Mutations in an antibody Fv against a fungal A/B barrel protein

The target is a stress-response A/B barrel domain-containing protein from Sordariomycetes: MAFTRIGLIALADDVKRDEAITRFSNFANDCKKEDGQTYIVASKASKCQVLTDVPGSQPWTVVYEITFANEADMEYYQTKDPIYQELMRQAAEGKATGFIAVSATGF

The starting Fv, numbered sequentially along each chain: VH: EVQLQQSGAEIVRSGASVKLSCAASGFPIADYVIHWVKQRPEQGLEWIGWILPKTGYAAYAPKFQGKATMTADTSSNTAYLQLSRLTSEDTAVYFCNGKVEDENGYWLDYWGQGTTLTVSS VL: DVLMTQTPLSLPVSLGDQASISCRSSQSLVFWNGNDYLEWYLQKPGQSPKLLIYKASNRASGVPDRFSGSGSGTDFTLKISRVEAEDLGVYYCFQTLQTPDTFGGGTKLEIK

The two are predicted to dock like this:
Amino acid sequence: MAFTRIGLIALADDVKRDEAITRFSNFANDCKKEDGQTYIVASKASKCQVLTDVPGSQPWTVVYEITFANEADMEYYQTKDPIYQELMRQAAEGKATGFIAVSATGF
Amino acid sequence: EVQLQQSGAEIVRSGASVKLSCAASGFPIADYVIHWVKQRPEQGLEWIGWILPKTGYAAYAPKFQGKATMTADTSSNTAYLQLSRLTSEDTAVYFCNGKVEDENGYWLDYWGQGTTLTVSS
Amino acid sequence: DVLMTQTPLSLPVSLGDQASISCRSSQSLVFWNGNDYLEWYLQKPGQSPKLLIYKASNRASGVPDRFSGSGSGTDFTLKISRVEAEDLGVYYCFQTLQTPDTFGGGTKLEIK
Repeated sequence: MAFTRIGLIALADDVKRDEAITRFSNFANDCKKEDGQTYIVASKASKCQVLTDVPGSQPWTVVYEITFANEADMEYYQTKDPIYQELMRQAAEGKATGFIAVSATGF
Repeated sequence: EVQLQQSGAEIVRSGASVKLSCAASGFPIADYVIHWVKQRPEQGLEWIGWILPKTGYAAYAPKFQGKATMTADTSSNTAYLQLSRLTSEDTAVYFCNGKVEDENGYWLDYWGQGTTLTVSS
Repeated sequence: DVLMTQTPLSLPVSLGDQASISCRSSQSLVFWNGNDYLEWYLQKPGQSPKLLIYKASNRASGVPDRFSGSGSGTDFTLKISRVEAEDLGVYYCFQTLQTPDTFGGGTKLEIK
């Protein structure tokens, strides 16, 4: 049973946007548990454009998809993964204006 | 004037808990990443963790998991470090540090003056 | 964890000398954006650390230009072109590429 995390990031700067796309696309290879084993089944990201401009929406520029084998691995990613943790810190200090993620099964 | 003012020195018995504070003035801590750093007497610097005050999201060094708890109160503009089950190994100076990149890409880096914690038996 | 190794542990100098401090990481600190997430700090006796260099080579605001950082990947150097009395203290390198963030062991710059 696969769990998919889909996220949107608002990064206005083109260089930072493209670098984030590369970063998220490599998570399947780069993210590891404490024993050194990879745990992300697949990862990909792309530039995106907002199609519906509603109040409260952010100027989303990056979409990513991370596939996990189970919910426990998705929880590890969110709360323990050292690369994701520093990405969250860097986003907070470095002008990302929005960040949202959802999970789904059956993709 | 931008300043991080830390709480005063503490002498606390072994086994107790303590909560250290780091109050910001001149800037909103919600815009910063707050790090906590430990320095034992005559020793080097040791990273405890960082917290994002806006959301409460935090990361800890493994040796401080279960020992340290970082929190922040953006309405009082203050970050906190709680240390539990104190032992003599916790006797140290504790620093808070605030970091953010400004709108021009320049790095802002502010340190509190440190709080000395002494754990007595 | 990323291990940070500083050399030397102690660096005796005369005022006016050039000083050079090495920091080596167990893993590359370069991120996909080309930046090395390495910082240099000076801690004077009884004081808080003060940021000197961020992202390996950028001087923090107010830091004299006699301080320069260089290197990339796993090997980094802090250079002081002409040591002044106010430069004495312990220098630390610090990585923030992945948690846990880690300091080097420190290098004490002191008068001969």

All structures and binding effects here are computed predictions, not laboratory measurements.

1. The starting design is the first parent. Its heavy Val100 (CDR-H3) touches target Glu93, and light Thr99 (CDR-L3) meets target Pro82, Gln85 and Glu86, hydrogen bonding to Gln85. What follows from changing heavy valine 100 to leucine and light threonine 99 to leucine? Result: A predicted loss, so the parent stays. The mutant cannot be placed reliably on the target. Extra bulk or the missing hydroxyl could be responsible.

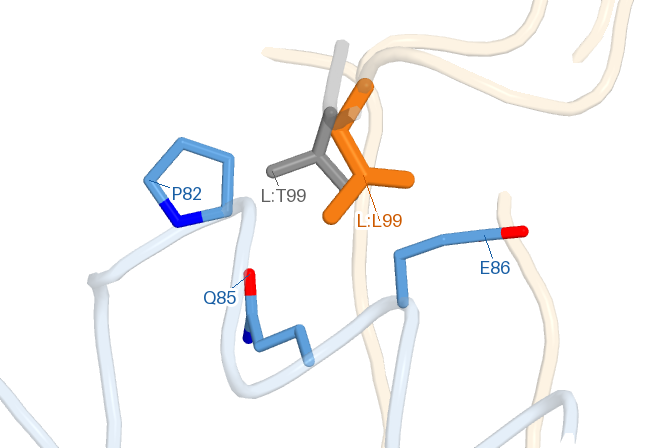
Light Thr99 to leucine beside target Pro82, Gln85 and Glu86, with the old side chain gray, the new one orange and target residues blue. Here and below, any dashes link polar atoms that lie close in one sampled model; the text goes by what most predictions agree on, which may be fewer bonds.

2. In CDR-H3, heavy Lys99 grazes target Glu93, while heavy Glu101 forms a salt bridge with target Lys16 and a main-chain hydrogen bond with Glu93. How do heavy lysine 99 to arginine and glutamate 101 to aspartate fare? Result: The pair is predicted to be deleterious, and the binding mode becomes uncertain. Both charges are preserved, so geometry may matter: aspartate could be too short to reach Lys16.

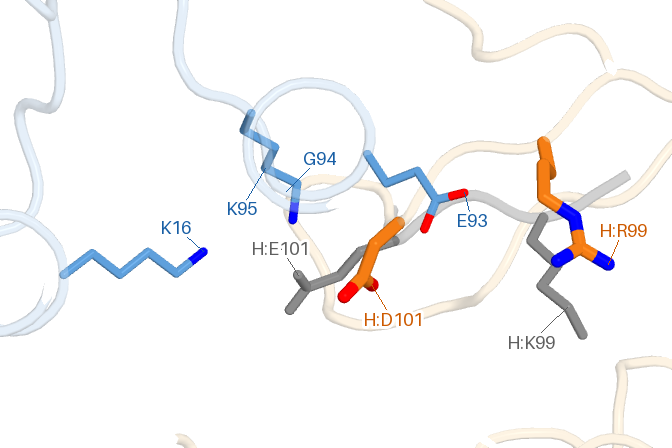
Heavy Lys99 to arginine and Glu101 to aspartate, with target Lys16, Glu93, Gly94 and Lys95.

3. Heavy Tyr57 (CDR-H2) hydrogen bonds to the target Gln78 backbone and lies against Gln85 and Met88. Light Thr99 hydrogen bonds to target Gln85. What is the effect of heavy tyrosine 57 to phenylalanine with light threonine 99 to proline? Result: A loss is predicted, with no dependable structure of the complex. Each mutation removes a hydroxyl, and proline also constrains the loop, so either could contribute.

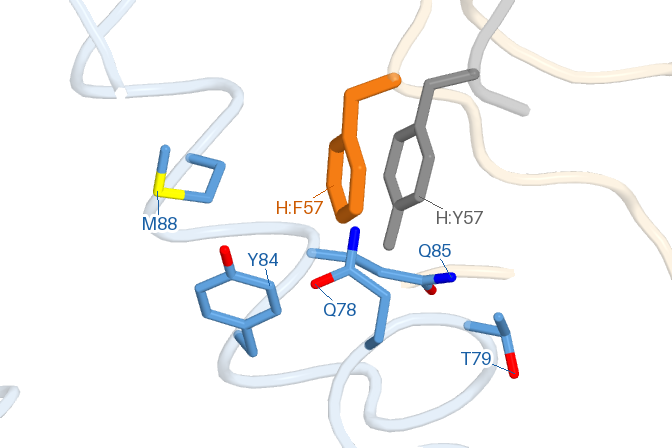
Heavy Tyr57 to phenylalanine near target Gln78, Tyr84, Gln85 and Met88.

4. In CDR-L3, light Gln98 touches target Pro82, and light Asp101 sits near the like charge of target Glu86. What happens with light glutamine 98 to leucine and aspartate 101 to tyrosine? Result: This mutant gives a predicted loss. Tyr101 hydrogen bonds to target Glu86 and Arg89, but Leu98 makes no lasting contact and light Thr99 loses its bond to Gln85. Disturbing the loop may cost more than relieving the repulsion gains.

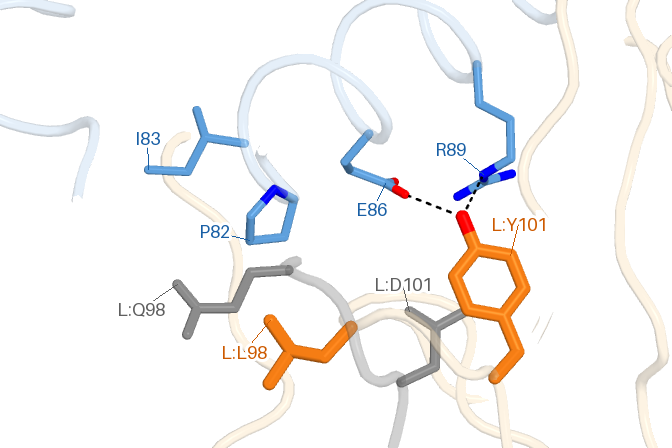
Light Gln98 to leucine and Asp101 to tyrosine, with target Pro82, Ile83, Glu86 and Arg89.

5. In CDR-H2, heavy Leu52 rests on target Ala92, and heavy Tyr57 reaches the target Gln78 backbone. How does the Fv respond to heavy leucine 52 to glycine and tyrosine 57 to phenylalanine? Result: The predicted loss is large, and no clear binding mode emerges. Removing both a nonpolar contact and a hydrogen bond probably loosens this loop's hold on the target helix.

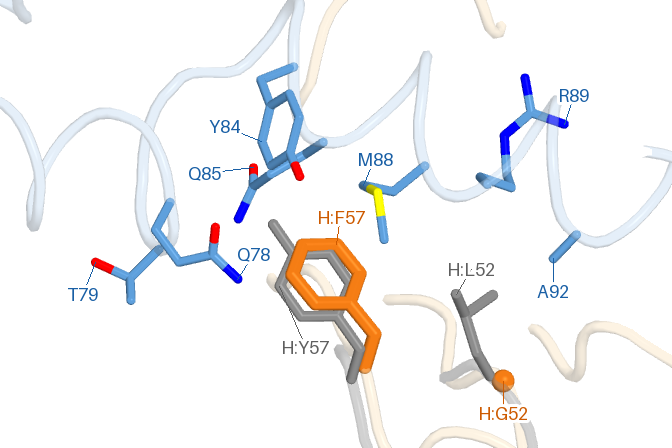
Heavy Leu52 to glycine and Tyr57 to phenylalanine, laid onto the parent's pose beside target Gln78, Met88 and Ala92.

6. Heavy His35 (CDR-H1) only brushes target Arg89, whereas heavy Tyr57 contacts target Gln78, Gln85 and Met88. What comes of heavy histidine 35 to isoleucine and tyrosine 57 to valine? Result: They are predicted to be strongly deleterious, leaving the docking unresolved. Valine lacks both the reach and the hydroxyl of tyrosine, a plausible cause, though the histidine may matter too.

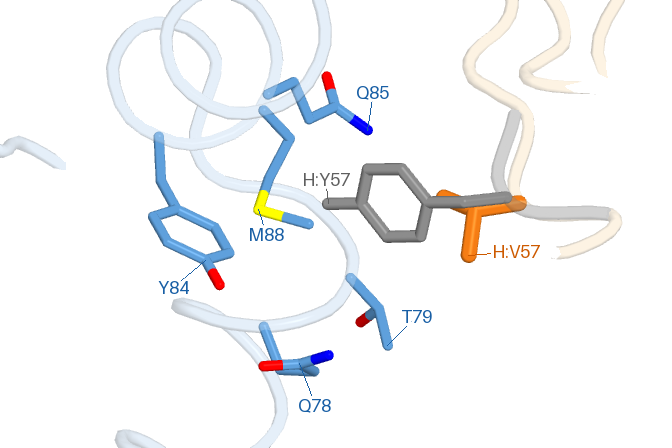
Heavy Tyr57 to valine, laid onto the parent's pose near target Gln78, Gln85 and Met88.

7. Heavy Glu101 pairs with target Lys16, and light Thr99 sits against target Pro82, Gln85 and Glu86. What is expected of heavy glutamate 101 to glutamine with light threonine 99 to proline? Result: A large predicted loss, without a trustworthy pose. Glutamine keeps the length but not the charge. Together with mutant 2, this suggests that both count, although neither mutant isolates the position.

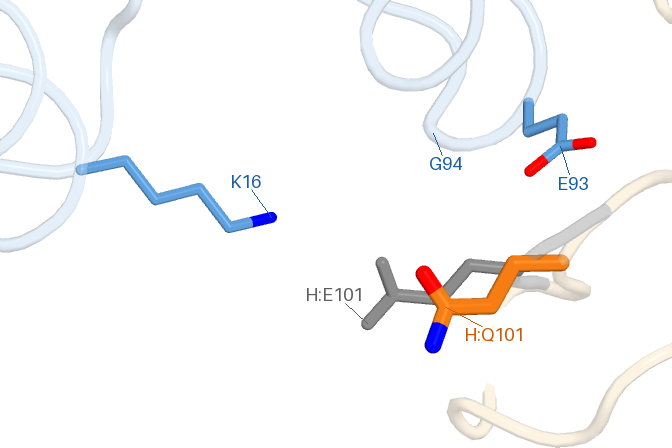
Heavy Glu101 to glutamine beside target Lys16, Glu93 and Gly94.

8. Heavy Trp50 (CDR-H2) lies across target Gln85 and Arg89, and the backbone of light Thr96 (CDR-L3) hydrogen bonds to that arginine. Where do heavy tryptophan 50 to isoleucine and light threonine 96 to aspartate lead? Result: The mutant is predicted to be highly deleterious, and its placement is unclear. Isoleucine cannot supply a broad ring face, and aspartate adds negative charge near target Glu86, which may be unfavorable.

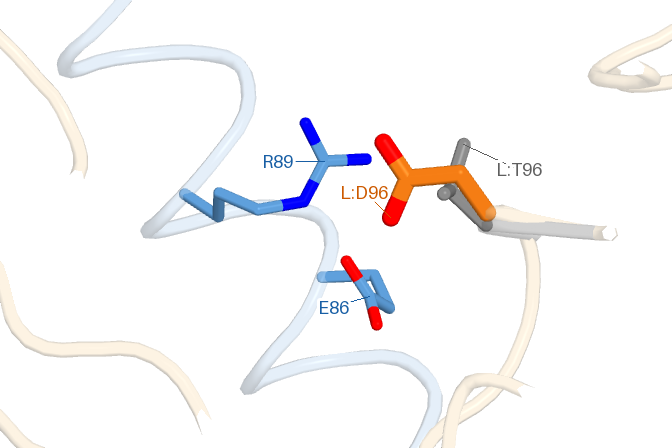
Light Thr96 to aspartate, laid onto the parent's pose with target Glu86 and Arg89.

9. Heavy Trp50 covers target Gln85 and Arg89, while light Tyr37 (CDR-L1) touches target Gln90. How do heavy tryptophan 50 to glutamate and light tyrosine 37 to asparagine perform? Result: They bring a large predicted loss and no settled complex. Glutamate could in principle pair with Arg89, but that apparently cannot make up for removing aromatic surface from both chains.

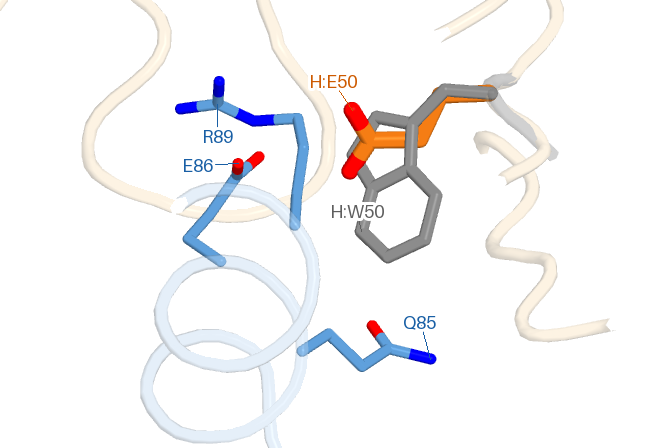
Heavy Trp50 to glutamate, laid onto the parent's pose near target Gln85, Glu86 and Arg89.

10. Light Thr96 binds target Arg89 through its backbone, and light Asp101 lies close to target Glu86. What do light threonine 96 to lysine and aspartate 101 to histidine do? Result: The pair is predicted to be neutral and is not kept. Lys96 retains the backbone bond and forms a salt bridge with target Glu93, while His101 hydrogen bonds to Glu86. However, Lys96 approaches the positive Arg89, and light Thr99 loses its bond to Gln85, so the effects may cancel.

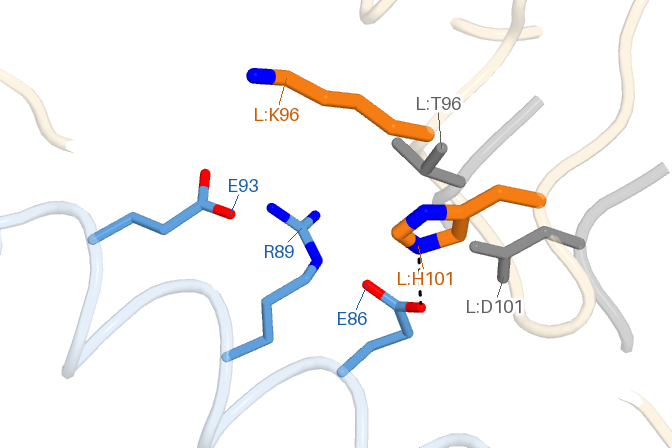
Light Thr96 to lysine and Asp101 to histidine, with target Glu86, Arg89 and Glu93.

11. Heavy Asp102 (CDR-H3) makes marginal contact with target Lys95, and light Tyr37 leans on target Gln90. What follows heavy aspartate 102 to glutamine and light tyrosine 37 to leucine? Result: A large loss is predicted, and the Fv finds no reliable position. As in mutant 9, the light Tyr37 ring may be missed, though losing an acid near Lys95 could also matter.

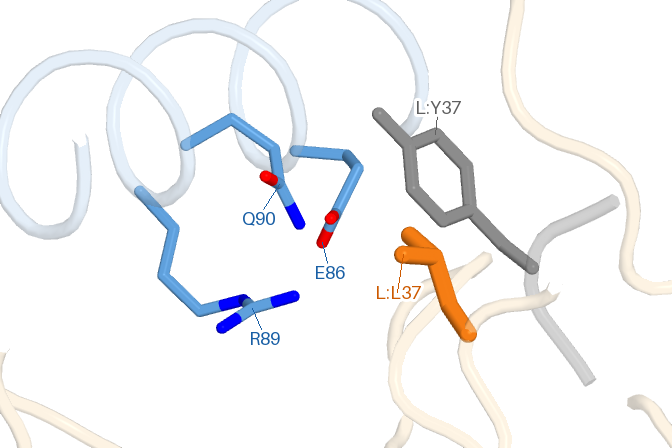
Light Tyr37 to leucine near target Glu86, Arg89 and Gln90.

12. Heavy Tyr106 (CDR-H3) has no persistent target contact, and light Leu97 (CDR-L3) just grazes target Glu86. What is the effect of heavy tyrosine 106 to arginine with light leucine 97 to alanine? Result: A predicted gain, and this mutant becomes the parent. Arg106 stays out of steady contact, but the pose shifts. The Ala97 backbone hydrogen bonds to target Gln90 and heavy His35 to target Glu93, while heavy Tyr57 loses its Gln78 bond. The smaller alanine may let the Fv reseat itself, although the mutations are not tested separately.

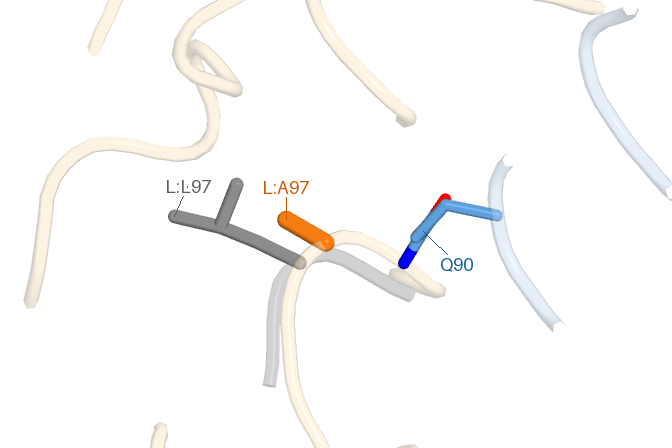
Light Leu97 to alanine beside target Gln90, with the old binder laid onto the new pose.

13. In this parent, heavy Trp50 contacts target Gln85 and Arg89, and heavy Leu52 also touches Arg89. How do heavy tryptophan 50 to lysine and leucine 52 to arginine fare? Result: They are predicted to be strongly deleterious, with no well-defined docking. Positive side chains would face the target's arginine, so repulsion probably compounds the loss of packing.

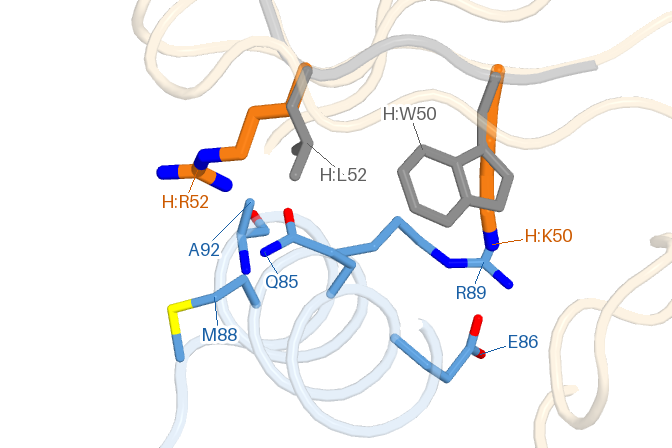
Heavy Trp50 to lysine and Leu52 to arginine, laid onto the parent's pose near target Gln85, Arg89 and Ala92.

14. Heavy Val33 (CDR-H1) nestles against target Arg89, Ala92 and Glu93, and heavy Trp50 against Gln85 and Arg89. What happens with heavy valine 33 to arginine and tryptophan 50 to glutamine? Result: The predicted loss is large, and the pose is indeterminate. Arginine may be too bulky for valine's place. Every Trp50 replacement so far also removes the ring, hinting that it matters.

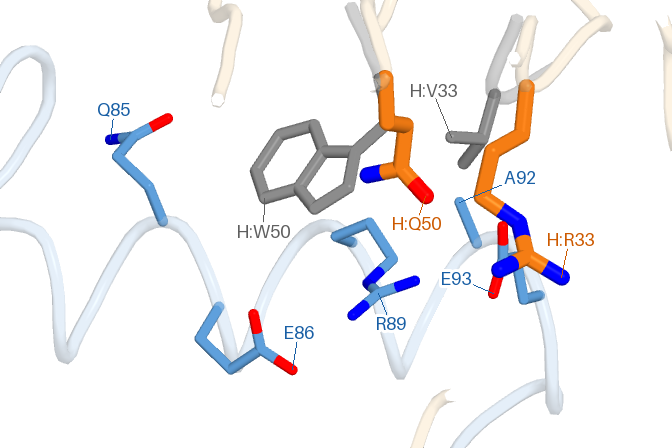
Heavy Val33 to arginine and Trp50 to glutamine, laid onto the parent's pose near target Gln85, Arg89, Ala92 and Glu93.

15. Light Asn33 (CDR-L1) skims target Lys16, and light Asn58 (CDR-L2) has no regular target contact. What comes of light asparagine 33 to serine and asparagine 58 to aspartate? Result: A large predicted gain makes this mutant the parent. Ser33 hydrogen bonds to target Glu19 through both backbone and side chain, while Asp58 makes no steady contact. Heavy Lys54 gains a bond to the target Thr97 backbone, and light Ala97 loses its Gln90 bond. A short hydroxyl side chain likely suits the Glu19 carboxylate, but an indirect contribution from Asp58 remains possible.

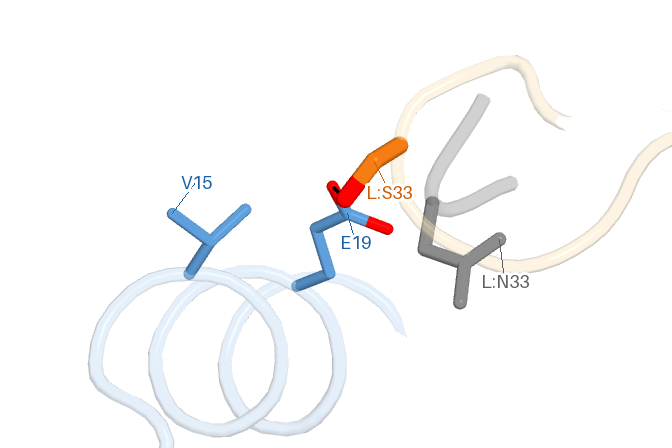
Light Asn33 to serine beside target Val15 and Glu19, with the old binder laid onto the new pose.

16. Heavy Leu52 now rests on target Met88 and Ala92, and heavy Val100 on target Glu93 and Lys95. What is expected of heavy leucine 52 to tyrosine and valine 100 to glycine? Result: The pair is predicted to be highly deleterious. Tyr52 keeps Ala92 and reaches target Phe99 but leaves Met88, Gly100 scarcely meets Glu93, and heavy Lys54 loses target Thr97. The ring may displace its neighbors, while glycine gives up side-chain packing.

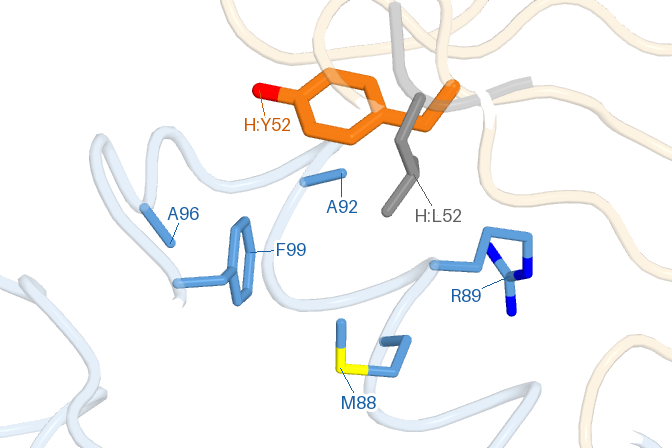
Heavy Leu52 to tyrosine near target Met88, Ala92 and Phe99.

17. Heavy His35 hydrogen bonds to target Glu93. Heavy Tyr57 again bonds to the target Gln78 backbone and lies against Tyr84, Gln85 and Met88. Where do heavy histidine 35 to phenylalanine and tyrosine 57 to arginine lead? Result: To a large predicted loss, with no credible binding mode. Phenylalanine cannot make histidine's hydrogen bond, and flexible arginine is probably a poor substitute for tyrosine's ring and hydroxyl.

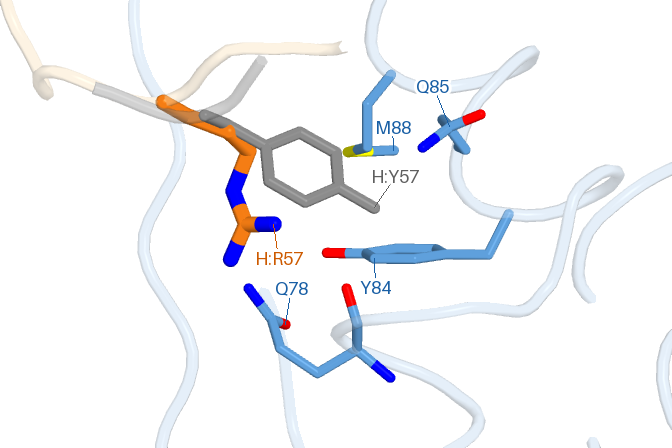
Heavy Tyr57 to arginine, laid onto the parent's pose with target Gln78, Tyr84, Gln85 and Met88.

18. Light Phe31 (CDR-L1) contacts target Arg23, Leu87 and Gln90, with a backbone bond to Arg23. Light Thr99 bonds to target Glu86 through backbone and side chain. How do light phenylalanine 31 to leucine and threonine 99 to valine perform? Result: A large loss is predicted, and the parent stays. Leu31 holds no lasting contact. Val99 keeps the backbone bond and adds another to target Pro82, but has no hydroxyl for Glu86. Heavy His35 and Lys54 also lose their hydrogen bonds, suggesting that the disturbance spreads across the interface.

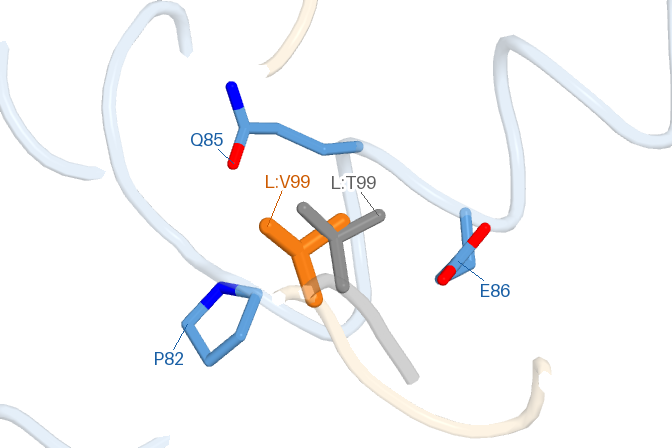
Light Thr99 to valine near target Pro82, Gln85 and Glu86, with the old binder laid onto the new pose.

The best design is mutant 15, a large predicted gain over the start, with a confidently modelled interface. It carries heavy tyrosine 106 to arginine and light asparagine 33 to serine, asparagine 58 to aspartate and leucine 97 to alanine: VH: EVQLQQSGAEIVRSGASVKLSCAASGFPIADYVIHWVKQRPEQGLEWIGWILPKTGYAAYAPKFQGKATMTADTSSNTAYLQLSRLTSEDTAVYFCNGKVEDENGRWLDYWGQGTTLTVSS VL: DVLMTQTPLSLPVSLGDQASISCRSSQSLVFWSGNDYLEWYLQKPGQSPKLLIYKASDRASGVPDRFSGSGSGTDFTLKISRVEAEDLGVYYCFQTAQTPDTFGGGTKLEIK

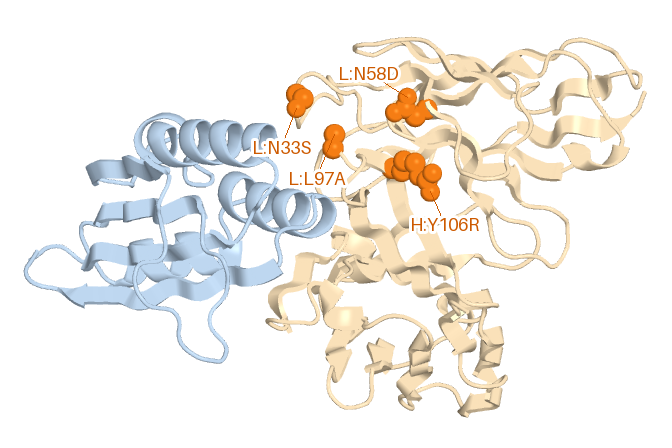
The final complex, with the target pale blue, the binder pale orange and side chains that differ from the start as orange spheres.

The predictions favor a binder that grips the target's helical stretch from Tyr84 to Glu93 and the neighboring helix bearing Lys16, Glu19 and Arg23. Because every mutant pairs mutations, preferences at single positions are inferences. Aromatic side chains appear to carry the packing: heavy Trp50 over target Gln85 and Arg89, heavy Tyr57 against Met88 with its hydroxyl at Gln78, and light Phe31 and Trp32 against Leu87 and Gln90. Modest aliphatic residues at heavy 33, 52 and 100 suit the surface around target Ala92 and Glu93.

The target's acids are well served by compact hydrogen-bond donors: light Ser33 for Glu19, light Thr99 for Glu86 and heavy His35 for Glu93. Target Lys16 is matched by heavy Glu101, and Arg89 by light Asp101, which forms a salt bridge in the final design. The predicted gains come from pairs of peripheral mutations, each including a smaller light-chain residue. The predictions disfavor removing the aromatic rings or hydroxyls that meet the target, shortening or neutralizing heavy Glu101, and crowding target Arg89 with positive heavy-chain residues.